The target here is a DUF1540 domain-containing protein from Bacteria, and the binder is a 113-residue nanobody. In this thread, structures and binding effects alike are computed, not measured in a lab.

Target sequence: MSELTCGVSNCTYNKDCCCCKGDIMVGGKHACDCDNTCCESFHKRSGDSFTSAVSHPSKTISIDCEAVKCVYNSDYRCHADHVDIKGGNAGTSMETLCATFKEK

Starting nanobody: QVQLQESGGGLVQPGGSLRLSCAASGTISLEYRTGWYRQAPGKERELVASIKRDGSTEYAESVEGRFTISRDNVKNTLYLQMNSLKPEDTAMYYCRDLLHDSWGQGTQVTVSS

Computed backbone of the complex, before any changes:
Amino acid sequence: MSELTCGVSNCTYNKDCCCCKGDIMVGGKHACDCDNTCCESFHKRSGDSFTSAVSHPSKTISIDCEAVKCVYNSDYRCHADHVDIKGGNAGTSMETLCATFKEK
Amino acid sequence: QVQLQESGGGLVQPGGSLRLSCAASGTISLEYRTGWYRQAPGKERELVASIKRDGSTEYAESVEGRFTISRDNVKNTLYLQMNSLKPEDTAMYYCRDLLHDSWGQGTQVTVSS
Repeated sequence: MSELTCGVSNCTYNKDCCCCKGDIMVGGKHACDCDNTCCESFHKRSGDSFTSAVSHPSKTISIDCEAVKCVYNSDYRCHADHVDIKGGNAGTSMETLCATFKEK
Repeated sequence: QVQLQESGGGLVQPGGSLRLSCAASGTISLEYRTGWYRQAPGKERELVASIKRDGSTEYAESVEGRFTISRDNVKNTLYLQMNSLKPEDTAMYYCRDLLHDSWGQGTQVTVSS
């Protein structure tokens, strides 16, 4: 479990810079830097149609991660103490990134 | 704190061209994913073009073939070459640095016939 700060304020799961989904998937199978990562769990908010589908926001979250070159990745799982997701006003997941990524 | 400064906007006739510039100052480097967004009155801010560290680019379908994004890492400056401008391109154009979640103040582009 990692502490999460999510700057993607227009994601349907974002509440107060926390994630209400409970777990997320970070993409970037071949990423060698943060620029080629993304939050694959992003879903663009459309009206308020989905913000309450998950229970309470949590500071800690389970993070699955495809970015196997990240020092924090072990067995497709993130073990960083804190994870920052960037990409406010994203239209798609490809406009987001994991700013915590650090190459081995 | 990041300071991004856009310039190059203005009034232009349909079919004309403009080149936007975005200069970064302070500790911010435009070497990671950066891009241009635009916001027309009454609409949401939308991605126009982006460029990654490796130089790969992405364009909104509405501007593909007409706009070209580029970057000069020595000058720490992002550019948007806009050709064949249409009235639909009228908007405030913003520079974005994704890693620092930073925006410029915007530069107005107005295309009127």

The starting design sits on a patch of target loops, mainly Asp33 to Asn36 and Lys86 to Ala99. From CDR1, Tyr32 lies against the target's Asp33, Cys34 and Asp35, while Arg33 forms a salt bridge with Asp35 and hydrogen bonds to several backbone positions. In CDR2, Lys52 reaches the target's Asn36 and Arg53 pairs with its Asp33. CDR3 brings Arg96 to the backbone of Gly88, Leu98 to Glu95 and Leu97, and Leu99 to Cys34 and Ala99. The framework helps too: Tyr37 and Leu47 meet Glu95, Glu44 pairs with the target's Lys44, and Trp103 covers Asn89.

Each step mutates the template, meaning the best design so far, and a mutation is kept only if the predicted binding improves.

The first step puts aspartate in place of Arg96 in CDR3. Predicted affinity for the target: worsened. Arg96 had a side-chain hydrogen bond to the backbone of the target's Gly88. Aspartate is shorter and carries the opposite charge, so it probably can't replace that contact, though the model gives no dependable pose for it. The template stays as it was.

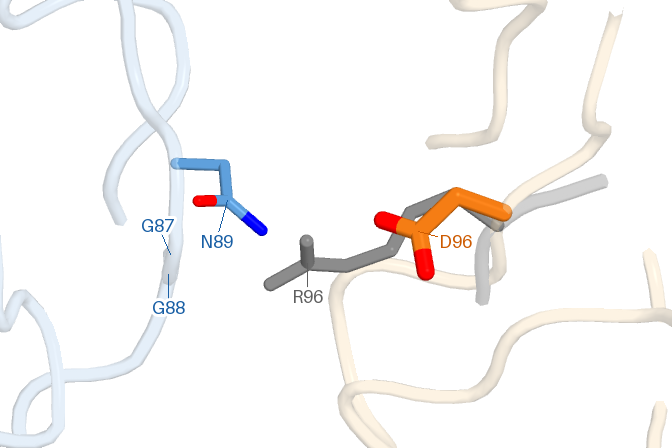
Aspartate in place of Arg96, with the old side chain in gray, the new one in orange and the target's Gly87, Gly88 and Asn89 in blue. Only one of the repeated predictions is pictured each time, with dashes for its possible hydrogen bonds; the discussion ignores those that don't recur across predictions.

Next come aspartate in place of Glu31 (CDR1) and tyrosine in place of Glu58 (CDR2). With this pair, binding is predicted to come out about equal to the template's. Neither glutamate has a steady contact with the target, so there is probably little to lose. The new residues' positions are uncertain, and neither mutation is carried forward.

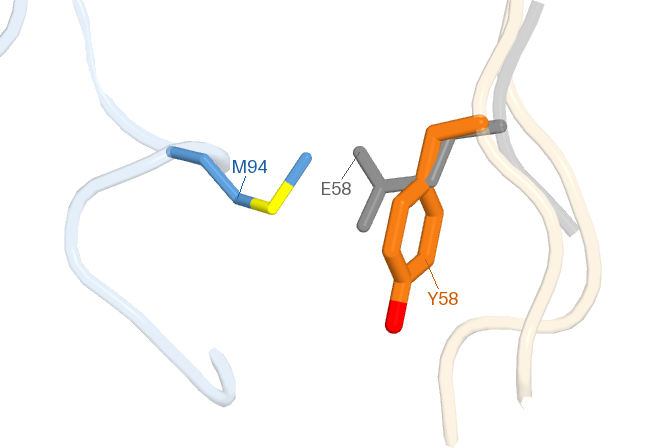
Tyrosine in place of Glu58, shown with the target's Met94.

The third step combines asparagine in place of Arg33 with glutamate in place of Arg96. The pair is worth a look, because it is predicted to impair binding to the target. Arg33 gives up its salt bridge with the target's Asp35, and Arg96 its hydrogen bond to Gly88's backbone. Two positive charges disappear together, which likely hurts, but the pair can't say which matters more. The template is unchanged.

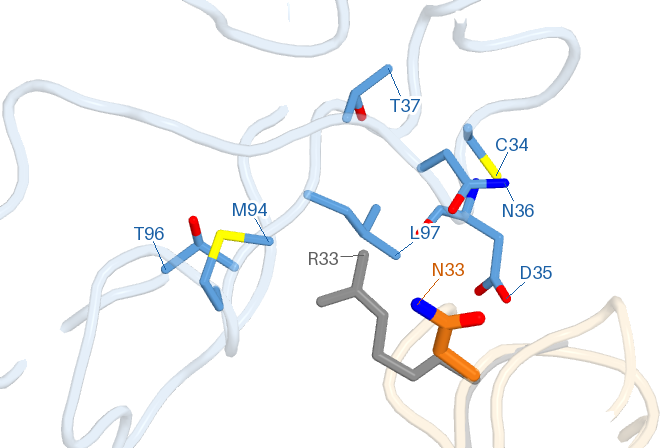
Asparagine in place of Arg33, laid onto the earlier design's pose, with the target's Cys34, Asp35, Asn36, Thr37, Met94, Thr96 and Leu97.

Now leucine goes in place of Arg53 (CDR2) and valine in place of Leu99 (CDR3). Model output for the two together: impaired binding to the target, as a prediction. Arg53 had a salt bridge with the target's Asp33, which uncharged leucine can't form. Leu99 rested on Cys34 and Ala99, and valine is a smaller version of the same greasy side chain. The effects aren't separated, and the template holds.

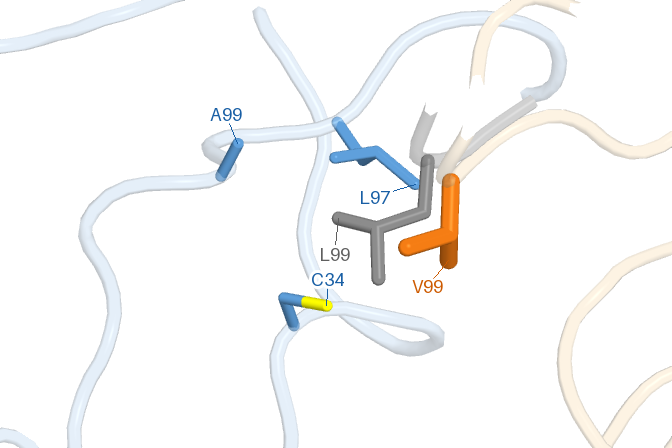
Valine in place of Leu99, next to the target's Cys34, Leu97 and Ala99.

Tyrosine in place of Leu98 is a single CDR3 mutation. Predicted affinity for the target: worsened. Leu98 lies against the target's Glu95 and Leu97. Tyrosine is bigger and aromatic but has a polar end, which may suit this spot poorly; its modelled placement is too unsure to say more. Leu98 stays.

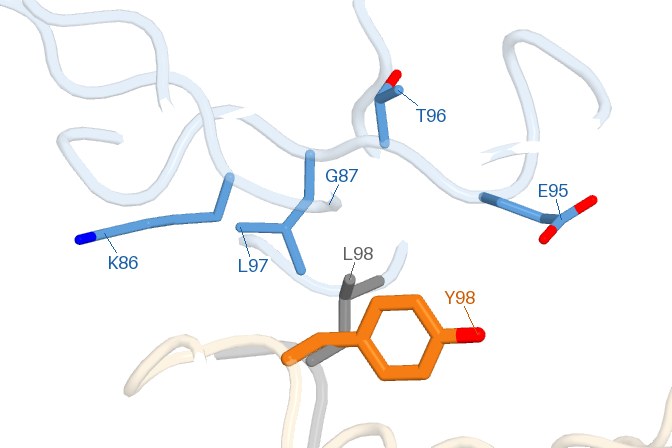
Tyrosine in place of Leu98, with the target's Lys86, Gly87, Glu95, Thr96 and Leu97.

The next step changes two CDR1 neighbors: histidine in place of Tyr32 and lysine in place of Arg33. With both, binding is predicted to come out stronger than for the template. His32 swaps Tyr32's broad contact with Asp33, Cys34 and Asp35 for a hydrogen bond to the target's Asp35, plus packing against it. Lys33 keeps its backbone hydrogen bond to Asp35 and its side-chain one to Met94's backbone, but loses several of arginine's other bonds. Lys52 now also leans on Asp35. A more compact, polar grip on this acidic residue may be the benefit, though credit belongs to the pair. Both mutations join the template.

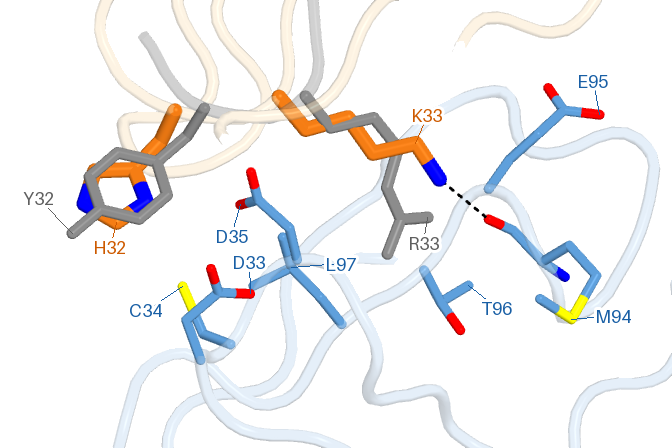
Histidine in place of Tyr32 and lysine in place of Arg33, with the target's Asp33, Cys34, Asp35, Met94, Glu95, Thr96 and Leu97.

Position 32 is then tested alone, with arginine in place of His32. It's worth a look, because it is predicted to impair binding to the target, and by a wide margin. His32 was both packed on and hydrogen-bonded to the target's Asp35. Arginine's positive charge looks compatible with that acid on paper, so the contacts don't explain the size of the drop. His32 remains.

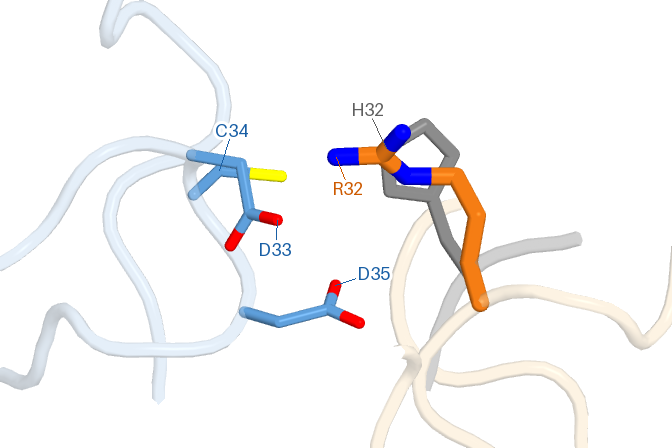
Arginine in place of His32, beside the target's Asp33, Cys34 and Asp35.

Step eight pairs alanine in place of Lys33 with arginine in place of Asp101 (CDR3). Model output: binding to the target predicted to be badly impaired. Alanine has no side chain able to reach Met94's backbone as Lys33 did. Asp101 had been resting on the target's Lys86 and hydrogen-bonding to Gly87's backbone; arginine would set positive against positive there, a likely penalty. The shares of blame stay unknown, and neither mutation is kept.

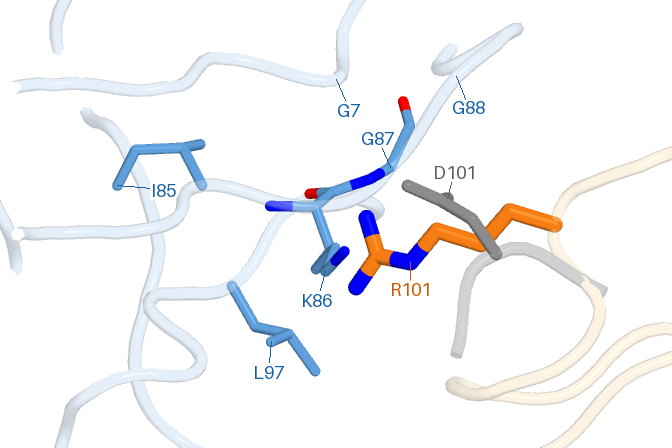
Arginine in place of Asp101, laid onto the earlier design's pose, with the target's Gly7, Ile85, Lys86, Gly87, Gly88 and Leu97.

Here lysine goes in place of Arg53 and aspartate in place of Leu99. Predicted affinity for the target: far worse. In the current template, Arg53 touches the target's Asp35 through a backbone hydrogen bond, and Leu99 packs on Ala99. Putting a charged aspartate where a greasy side chain met alanine is the likelier problem, but the two weren't tried apart. The template is unchanged.

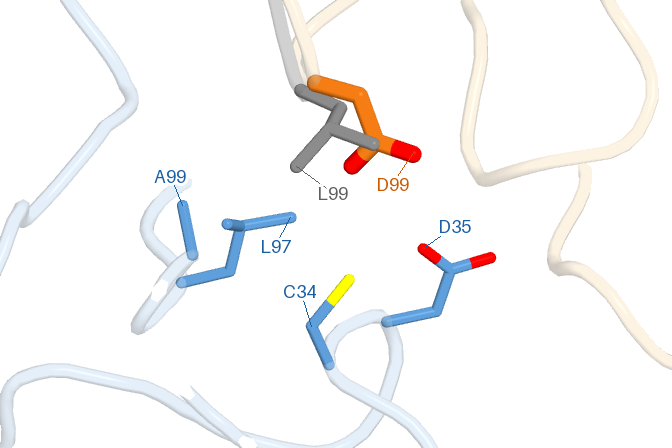
Aspartate in place of Leu99, laid onto the earlier design's pose, with the target's Cys34, Asp35, Leu97 and Ala99.

Back to position 98, with tryptophan in place of Leu98. With this single mutation, binding is predicted to come out stronger than for the template. Leu98 was packing on the target's Leu97; Trp98 keeps that contact and adds a side-chain hydrogen bond to Glu95's backbone. A large, mostly nonpolar side chain that can also hydrogen-bond seems to suit this spot. Trp98 joins the template.

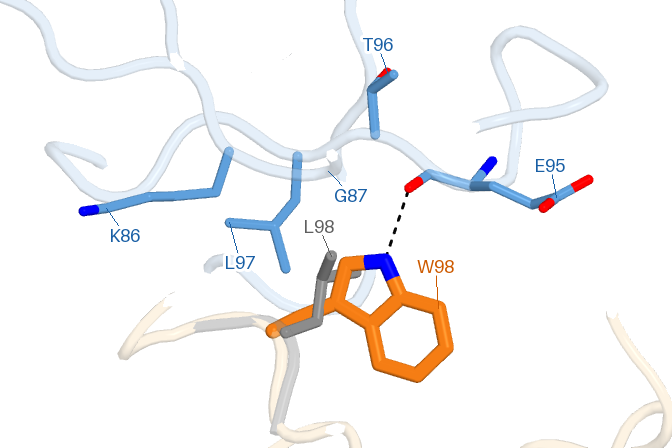
Tryptophan in place of Leu98, with the target's Lys86, Gly87, Glu95, Thr96 and Leu97.

The same position then gets valine in place of Trp98. It's worth a look, because it is predicted to impair binding to the target. Valine still touches Leu97 and picks up Lys86, and Leu99 regains Cys34. But the hydrogen bond to Glu95's backbone is gone, and Asp101 no longer rests on Lys86. Valine is probably too small to do tryptophan's job, so Trp98 stays.

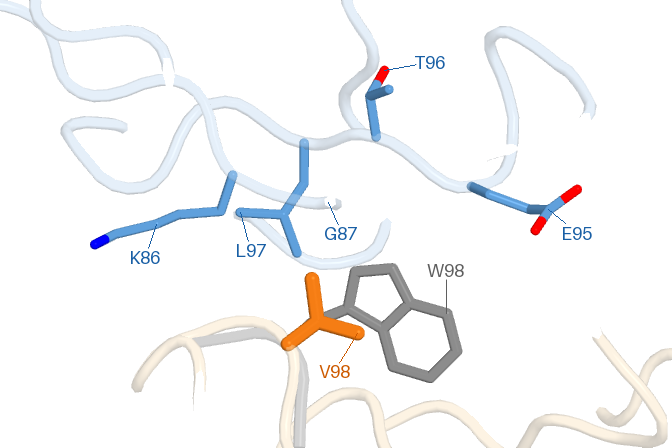
Valine in place of Trp98, with the target's Lys86, Gly87, Glu95, Thr96 and Leu97.

Two more CDR3 mutations arrive together: lysine in place of Arg96 and glutamate in place of Asp101. Model output for the pair: improved binding to the target, as a prediction. Arg96 had only a marginal contact with Gly87 and Gly88 in this template, while Lys96 settles against Gly87. Glu101 keeps the negative charge near the target's Lys86 and, being longer, may reach further: it now hydrogen-bonds to the backbone of both glycines. Credit is shared, and both are carried forward.

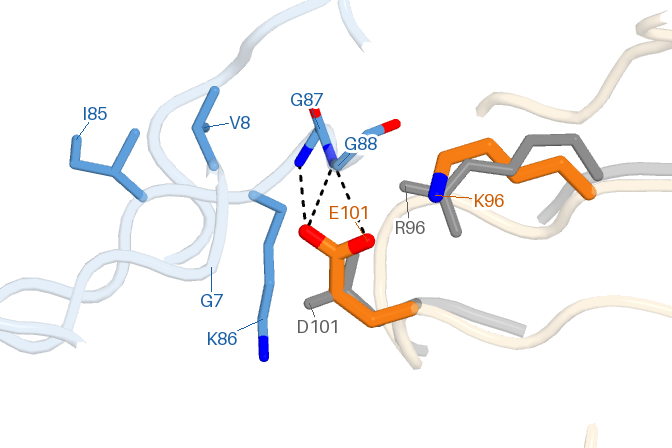
Lysine in place of Arg96 and glutamate in place of Asp101, with the target's Gly7, Val8, Ile85, Lys86, Gly87 and Gly88.

Next is arginine in place of Glu101, on its own. Predicted affinity for the target: far worse. Glu101 packs on Lys86 and Gly87 and hydrogen-bonds to the backbone of Gly87 and Gly88. Arginine reverses the charge beside Lys86, so repulsion is a reasonable inference. Glu101 stays.

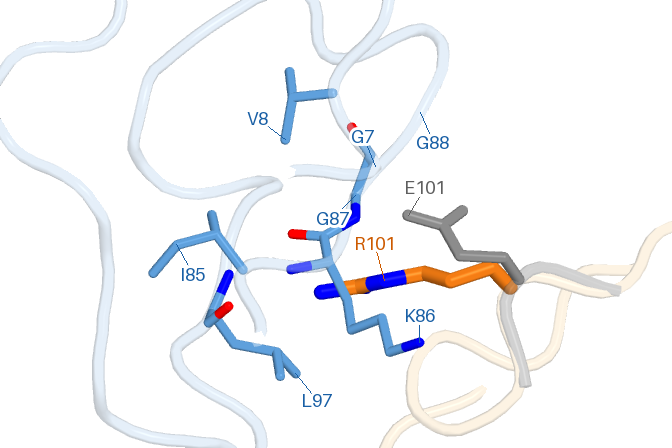
Arginine in place of Glu101, laid onto the earlier design's pose, with the target's Gly7, Val8, Ile85, Lys86, Gly87, Gly88 and Leu97.

Asparagine in place of Asp54 (CDR2) now comes with tryptophan in place of Glu101. With the two, binding is predicted to come out much weaker than for the template. Asp54 only grazes the target's Asn36, whereas Glu101 has the rich contacts just described. Tryptophan brings bulk but no negative charge for Lys86, which probably matters more, though the pair doesn't prove it. Neither is kept.

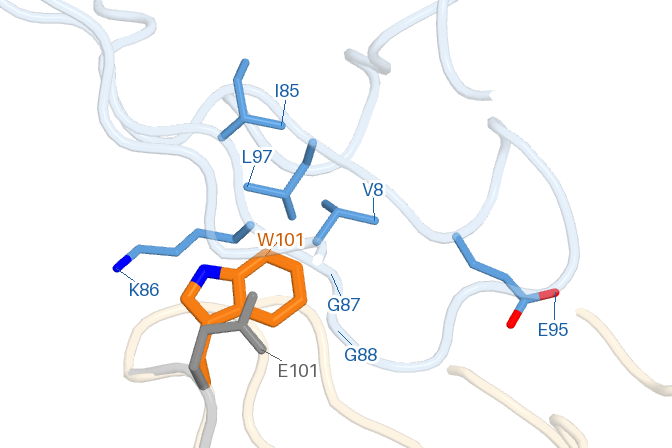
Tryptophan in place of Glu101, laid onto the earlier design's pose, with the target's Val8, Ile85, Lys86, Gly87, Gly88, Glu95 and Leu97.

Methionine in place of Lys96 probes the neighboring spot alone. It's worth a look, because it is predicted to impair binding to the target. Lys96 sits against Gly87; methionine, similar in length but uncharged, makes only marginal contact with Gly87 and Gly88. Glu101 also loses its contacts with both glycines, so position 96 may help hold Glu101 in place. Lys96 stays.

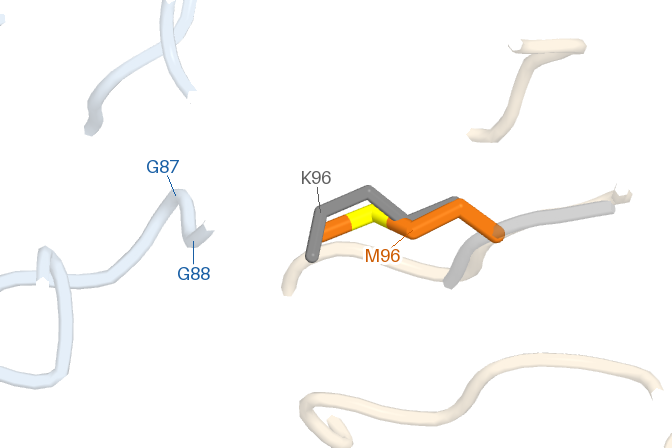
Methionine in place of Lys96, beside the target's Gly87 and Gly88.

In CDR2, tryptophan goes in place of Lys52 and asparagine in place of Asp54. Model output: binding to the target predicted to be severely impaired. Lys52 packs on the target's Asp35, and swapping its positive charge for a bulky neutral ring likely fits that acid poorly. Asp54 has little contact to lose, but its share isn't isolated. The template holds.

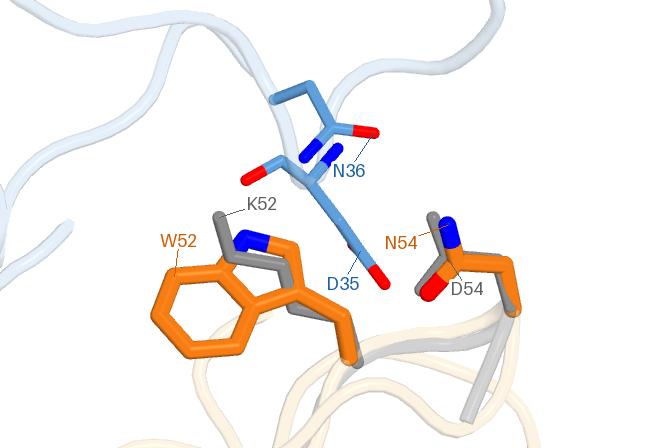
Tryptophan in place of Lys52 and asparagine in place of Asp54, laid onto the earlier design's pose, with the target's Asp35 and Asn36.

This step joins leucine in place of His32 with arginine in place of Lys96. Predicted affinity for the target: far worse. Leucine can't hydrogen-bond to the target's Asp35 through its side chain as His32 does, a plausible part of the loss. Lys96's contact with Gly87 is also at stake, so the blame is open. Both original residues stay.

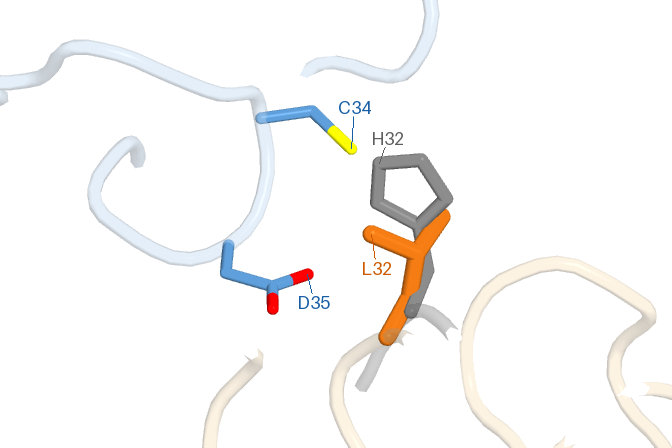
Leucine in place of His32, beside the target's Cys34 and Asp35.

Lysine in place of His32 is now combined with aspartate in place of Trp98. With both, binding is predicted to come out far weaker than for the template. Aspartate loses the large nonpolar surface that Trp98 lays on the target's Leu97, and a negative charge is a likely misfit there. Lysine's part can't be separated. Nothing is carried forward.

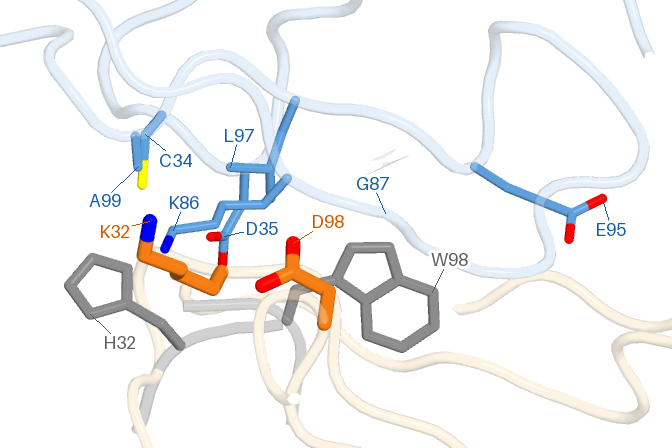
Lysine in place of His32 and aspartate in place of Trp98, laid onto the earlier design's pose, with the target's Cys34, Asp35, Lys86, Gly87, Glu95, Leu97 and Ala99.

Then arginine in place of Lys96, by itself. It's worth a look, because it is predicted to impair binding to the target. Arginine trades the packing on Gly87 for a side-chain hydrogen bond to Gly88's backbone, and Leu99 gains Cys34. That looks like a fair exchange, so the contacts don't explain the loss. Lys96 stays.

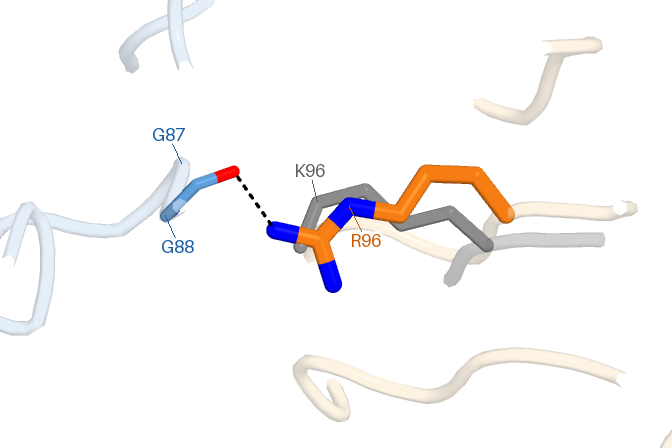
Arginine in place of Lys96, beside the target's Gly87 and Gly88.

That was the last step, so the overall best is the template with His32, Lys33, Lys96, Trp98 and Glu101, predicted to bind far better than the starting design.

Final nanobody: QVQLQESGGGLVQPGGSLRLSCAASGTISLEHKTGWYRQAPGKERELVASIKRDGSTEYAESVEGRFTISRDNVKNTLYLQMNSLKPEDTAMYYCKDWLHESWGQGTQVTVSS

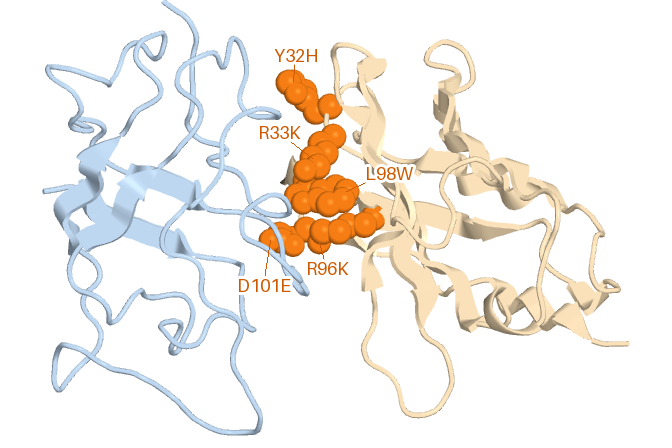
The whole final complex, with the target in pale blue, the binder in pale orange and the side chains that differ from the start as orange spheres.

So what does this target want from a binder? The predictions favor a grip on two areas. At the target's acidic Asp35, they favor histidine at 32 and lysine at 33, introduced together; arginine at 32 is clearly disfavored, even alone. Keeping Lys52 and Arg53 looks sensible, but their replacements were only tried in pairs.

Around Lys86 to Leu97, position 98 wants a large side chain that is mostly nonpolar: tryptophan beats leucine and valine, and tyrosine's failure against leucine says an aromatic ring alone isn't enough. Position 101 wants a negative charge facing Lys86, and arginine there is strongly disfavored. Position 96 favors lysine over both arginine and methionine once Glu101 is present, so positive charge alone doesn't settle it. Leu99 is best left greasy, with the caution that it was never tested alone. Positions with no steady contact, such as 31 and 58, offer little to gain from the changes tried.